# Designing a minibinder against a Clp N-terminal domain protein

The target was a Clp protease N-terminal domain-containing protein from Streptomyces, possibly represented here by just one domain.

Target sequence: MQEHLPFTLNGKRALEDAGEVPVQQRDSRIAPEHVLYGILDPEDEVIVRIFRHLGTEAEPLRAEVLADLARFYAA

Its binding site was largely helical, with hydrophobic side chains interspersed with charged ones and adjoining loops that offered backbone hydrogen bonds.

The starting 92-residue minibinder: MSGKYARIVKRLKKEAKKSLKKMRSKRFRKLLKELEDEMEKEVEEEEEEGEFILDILTIYAILASFGGKNGGRVSKEELFKAAEERKKKNLA

Computed backbone of the complex, before any changes:
Amino acid sequence: MQEHLPFTLNGKRALEDAGEVPVQQRDSRIAPEHVLYGILDPEDEVIVRIFRHLGTEAEPLRAEVLADLARFYAA
Amino acid sequence: MSGKYARIVKRLKKEAKKSLKKMRSKRFRKLLKELEDEMEKEVEEEEEEGEFILDILTIYAILASFGGKNGGRVSKEELFKAAEERKKKNLA
């Protein structure tokens, strides 16, 4: 069975990825930083272009977000 | 047409700011604020990127709506469900 969110494919991907951050372990909660991580797919041409328009490269920015989340999850 | 989306984006932008203020990094918060401002312009053009940007604002607005009750965090399933219902309402 097919479940359609009313979201675009990119929006759906971003939300799915926000729940699967590599350092999240078993935490099922999503915070604003998780969503930012999910948005920043460096293989998505649309995302890369949008952030370049803002003067930022998506790949290093996502690495910064991941590092912040890793620190948050570290003991 | 364009007036409809502009009002939706303006409302979502206001709601999303509450979620963005909870981000730990001032740098990330500033970047997302700039993205928010650019999103408002892009949506008025009804481009494909504008619809994705509207999705992003909707997600952050949903997070803000849970902030006072659940500590600003939600499960993935609750977020998906709320986002779907919110977008359906906005499009209707």

Binder helix 2 lay along target L36, L54 and E64, helix 3 reached target F7, G11 and V46, and helix 4 met target F7, L15 and I30. Each variant was made from, and compared with, the best design so far, called the incumbent. All structures and rankings here came from computation, and no affinity was measured.

## R27N

The swap R27N ranked far worse than the starting design. Binder R27, on helix 2, had formed a salt bridge with target E64. Asparagine is shorter and neutral, so it probably could not replace that pairing, although the variant could not be placed reliably on the target. The starting design remained the incumbent.

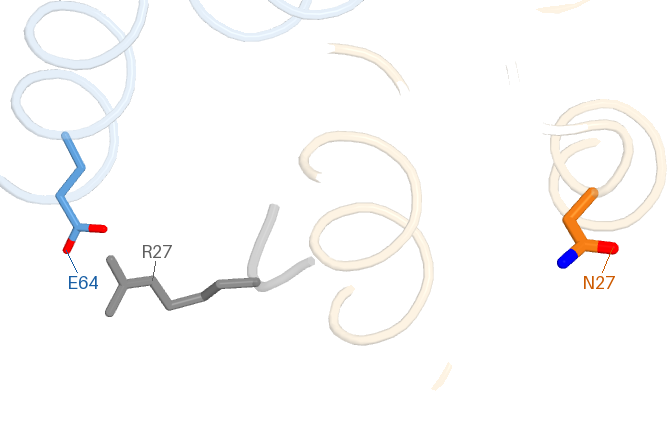
R27N is overlaid on the earlier pose near target E64, with the old side chain gray, the new one orange and the target blue. Only one of the repeated predictions is pictured each time, with dashes for its possible hydrogen bonds; some don't hold up in repeat predictions, and the text doesn't count them.

## E34L/V74P

Predicted binding was improved by E34L/V74P, which became the incumbent. Binder position 34 only grazed target L54 before and after. In the binder loop, P74 kept valine's backbone hydrogen bond with target I30, while neighboring R73 gained a hydrogen bond to the target R29 backbone and packing against target I30 and A31. Some packing on target F51 and V46 was lost. Proline restricts the backbone and may have steadied the loop, but this pair alone could not assign the credit.

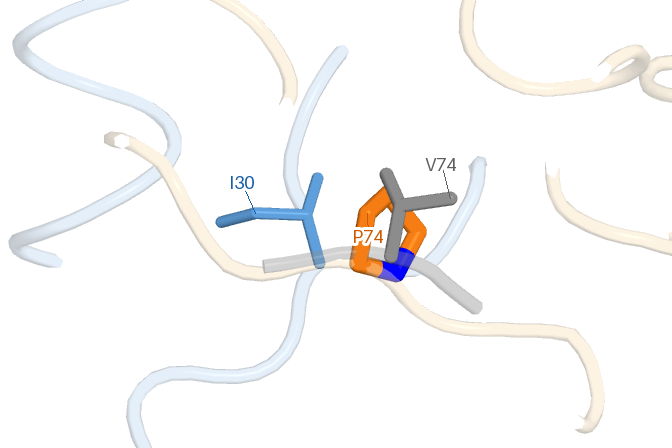
V74P is shown beside target I30.

## L35M/D55Q

L35M/D55Q brought a large predicted loss and was discarded. Binder L35 had rested against target L54. Binder D55, on helix 3, had fitted against target F7 and G11 while hydrogen-bonding to both the backbone and side chain of target T8. The longer glutamine may have disrupted that arrangement, but no dependable pose emerged, and either swap could have been responsible.

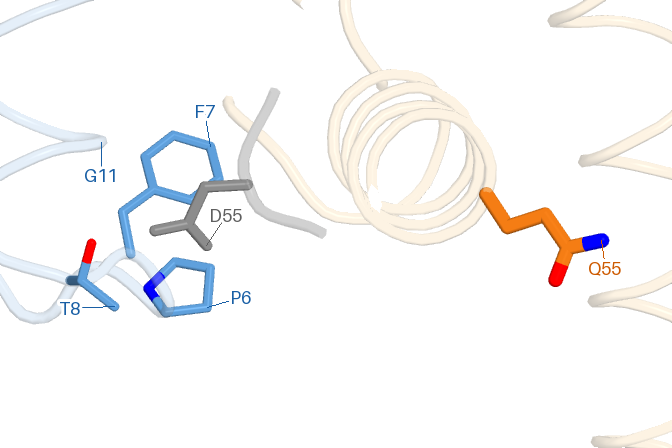
D55Q is overlaid on the earlier pose with target P6, F7, T8 and G11.

## D55P

On its own, D55P ranked far worse and was rejected. Its placement was also uncertain. Proline lacks the carboxylate that accepted hydrogen bonds from target T8, and it tends to distort helices, so both the contact and the fold may have suffered.

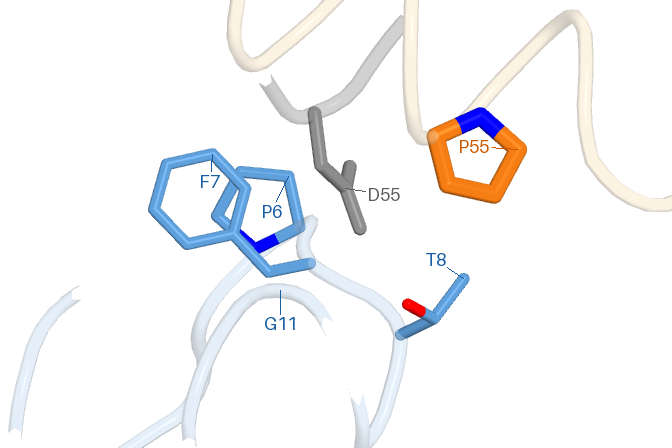
D55P is superimposed on the earlier pose beside target P6, F7, T8 and G11.

## R27Y/L31N

The R27Y/L31N variant was predicted to bind far worse, so the incumbent stayed. Binder R27 had paired with target E64, and binder L31 had touched target L61; neither replacement held a steady contact. Binder M23 also lost its packing, while the binder's N-terminus picked up contacts. Both swaps tried at position 27 removed a positive charge, consistent with a need for the salt bridge, though the polar N31 could also have hurt.

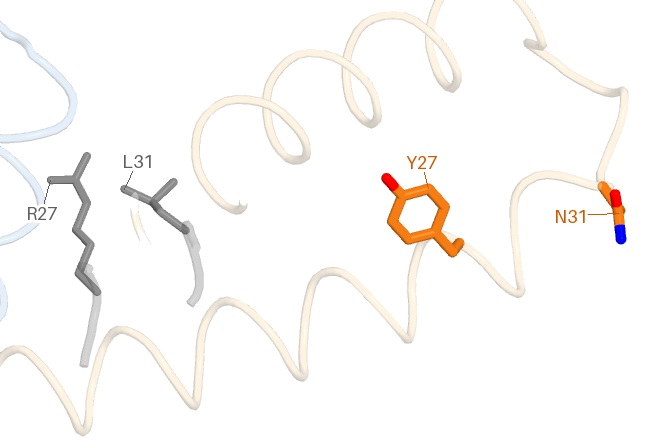
R27Y/L31N is shown with the old binder overlaid on the new pose.

## L35P/R73D

Predicted binding was greatly reduced by L35P/R73D, and both swaps were dropped. Binder P35 lost leucine's contact with target L54. Binder D73 still touched target I30 and A31, but lacked arginine's salt bridge to target D27 and its hydrogen bond to the target R29 backbone. The pose shifted as well. A kink in helix 2 and repulsion from target D27 were both plausible causes.

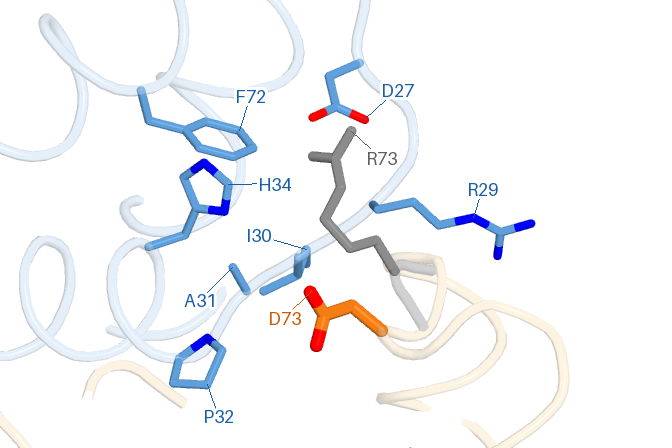
R73D is shown among target residues including D27, R29, I30 and A31.

## E46N

E46N ranked better and was carried forward. This binder loop position gave up a salt bridge with target R49 and made no steady contact in its place, while binder E49 regained packing against target V46. Removing a charge from a very acidic stretch may have eased repulsion within the binder. A modelled salt bridge was thus not always worth keeping.

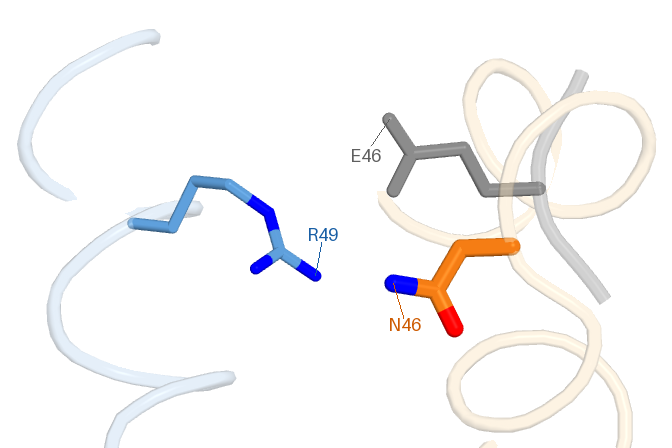
E46N is shown near target R49.

## K22V

A large predicted loss followed K22V, which was not kept. Binder K22, on helix 1, had only brushed target E33, and valine made no steady contact. Nearby, binder R24 lost its salt bridge with target E33 and its packing against target E33 and F72, despite gains elsewhere. The effect may have been indirect, with the branched valine disturbing the helix leading into that loop.

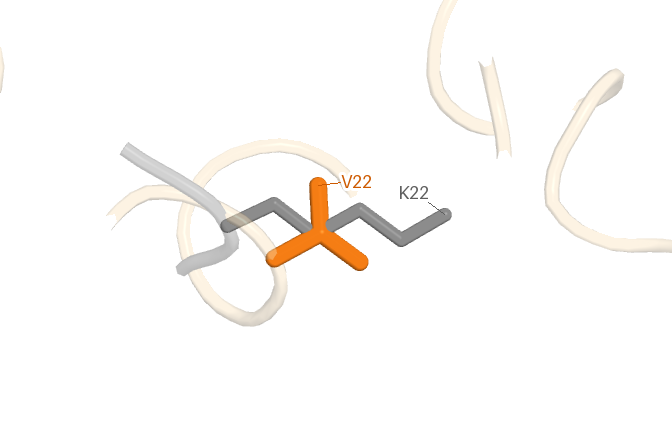
K22V is shown with no target residue close enough to draw.

## E49Q/N90D

E49Q/N90D was predicted to bind better and became the incumbent. On helix 3, binder Q49 hydrogen-bonded to target R49, replacing glutamate's salt bridge and giving up its packing against target V46. Binder E48 now touched V46 instead, and binder E84 reached target F7. Binder position 90 had no steady contact in either form. Reduced crowding of negative charges around position 49 may have helped, but neither swap was tested alone.

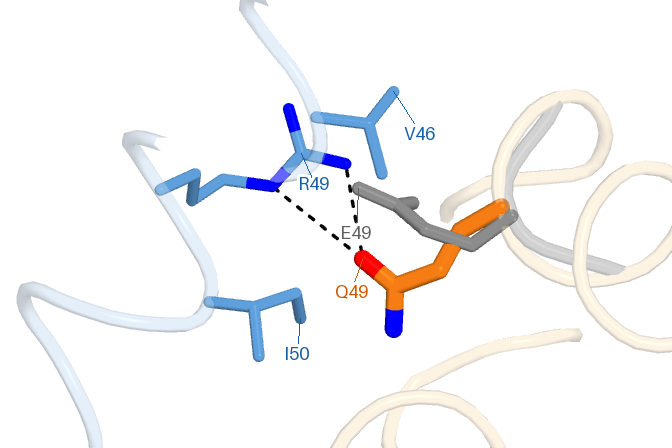
E49Q is shown with target V46, R49 and I50.

## R24A

R24A ranked far worse and was set aside. Binder R24 had formed salt bridges with target E33 and D68, a backbone hydrogen bond to E33, and packing against target F72. Alanine retained only a glancing contact with E33, suggesting that this loop position needed arginine's reach and charge.

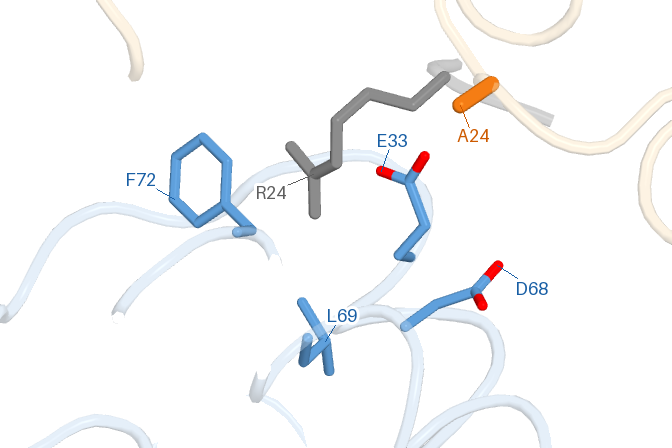
R24A is shown with target E33, D68, L69 and F72.

## E38L

With E38L, predicted binding was reduced, and the incumbent stood. Binder E38, on helix 2, had lain against target I50, H53 and L54 and hydrogen-bonded to H53. Leucine kept the hydrophobic neighbors but lost the histidine, so a polar tip appeared useful even on this greasy patch.

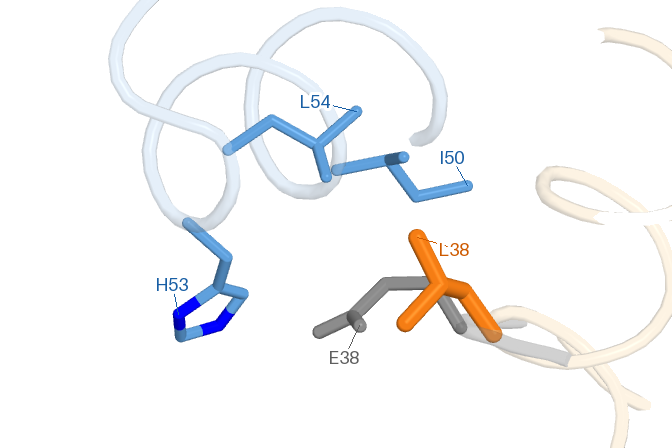
E38L is shown with target I50, H53 and L54.

## S19Q/D55L

The pair S19Q/D55L ranked far worse and was rejected. Binder S19 had been only marginally in contact with target P32, whereas binder D55 had gripped the loop at target T8. No trustworthy pose was obtained. Leucine's side chain cannot hydrogen-bond, which fitted the earlier losses at position 55, although S19Q could have contributed.

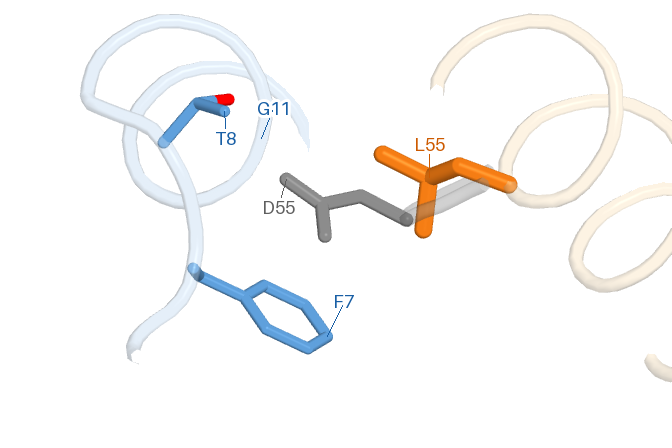
D55L is overlaid on the earlier pose with target F7, T8 and G11.

## N46E

The reversion N46E produced a large predicted loss, so asparagine stayed. Binder N46 had lightly touched target R49, and the restored glutamate did not recover its old salt bridge. Packing along binder helix 2 was rearranged. The contacts did not explain the size of the loss, but the neutral residue was again favored.

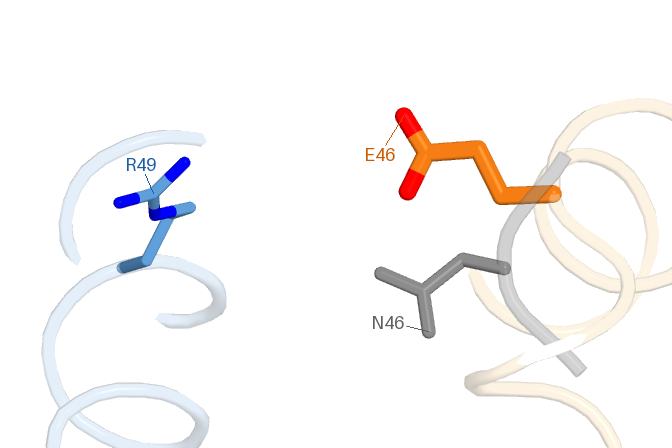
N46E is shown near target R49.

## L63M/K76I

L63M/K76I was predicted to bind worse and was not retained. Binder M63, on helix 3, added target A31 and V35 to its contacts, while binder I76, on helix 4, exchanged target E16 for G19. Elsewhere, binder R24, F28 and L31 lost packing against target E33 or L36. Extra local bulk may have come at the expense of fit across the site, though the swaps were not separated.

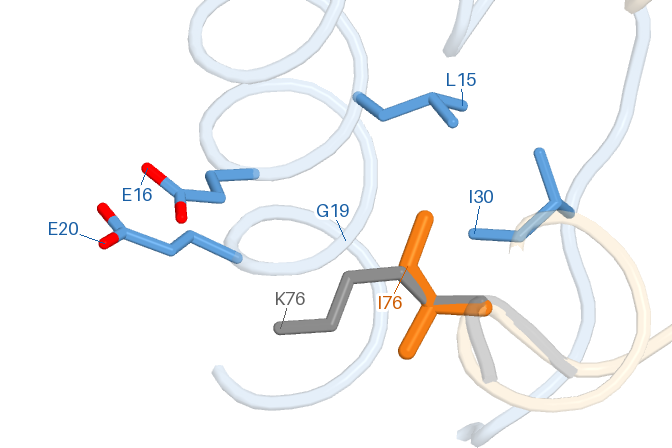
K76I is shown with target L15, E16, G19, E20 and I30.

## P74V

Reverting with P74V ranked worse, and proline was kept. The backbone hydrogen bond to target I30 survived, but binder helix 2 lost some packing against target E33, L36 and H53. This single swap supported a contribution from proline itself, perhaps through loop rigidity.

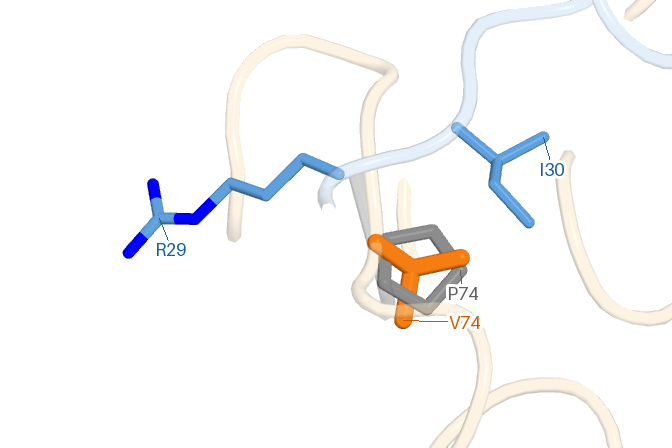
P74V is shown beside target R29 and I30.

## F52M/E84I

Predicted binding was sharply reduced by F52M/E84I, leaving the incumbent in place. Binder F52, on helix 3, had nestled against target N10, G11, V46 and I47; methionine kept only N10 and V46. Binder position 84 touched target F7 either way. Losing the broad aromatic ring was a plausible cause, but E84I could not be excluded.

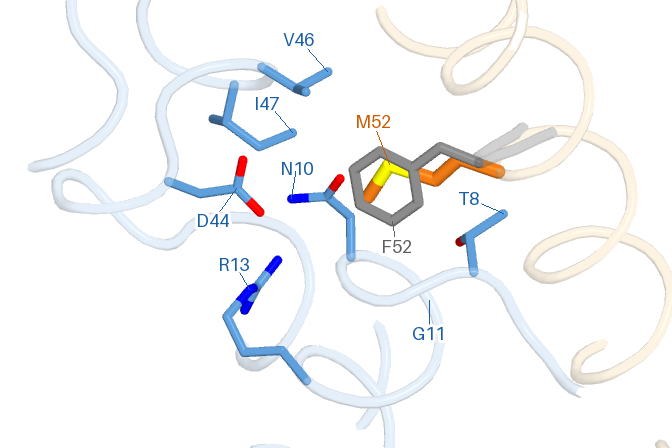
F52M is shown among target residues including N10, G11, V46 and I47.

## The E34L/E46N/E49Q/V74P/N90D design

The best design carried these five swaps and ranked far better than the start, with a confidently predicted interface.

Final sequence: MSGKYARIVKRLKKEAKKSLKKMRSKRFRKLLKLLEDEMEKEVEENEEQGEFILDILTIYAILASFGGKNGGRPSKEELFKAAEERKKKDLA

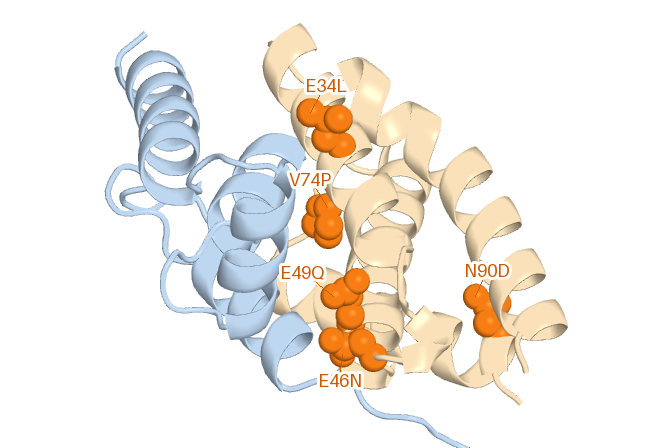
The final complex is shown with the target pale blue, the binder pale orange and the changed side chains as orange spheres.

## What the target wanted from a binder

The predictions favored long, positive side chains at binder positions 24 and 27, facing target E33, E64 and D68. They also favored aspartate at binder 55 for the target T8 loop, and glutamate over leucine at binder 38 for target H53. Binder F28, L31, F52, I59, Y60, L79 and F80 supplied hydrophobic packing, although most were never varied.

Around that core, the preferred binder had proline at 74, arginine at 73 and neutral amides at 46 and 49, with the evidence for 73 and 49 coming only from paired swaps. The predictions argued against prolines within the contacting helices, valine at binder 22, restoring glutamate at binder 46, and trading well-placed polar groups for hydrophobic bulk.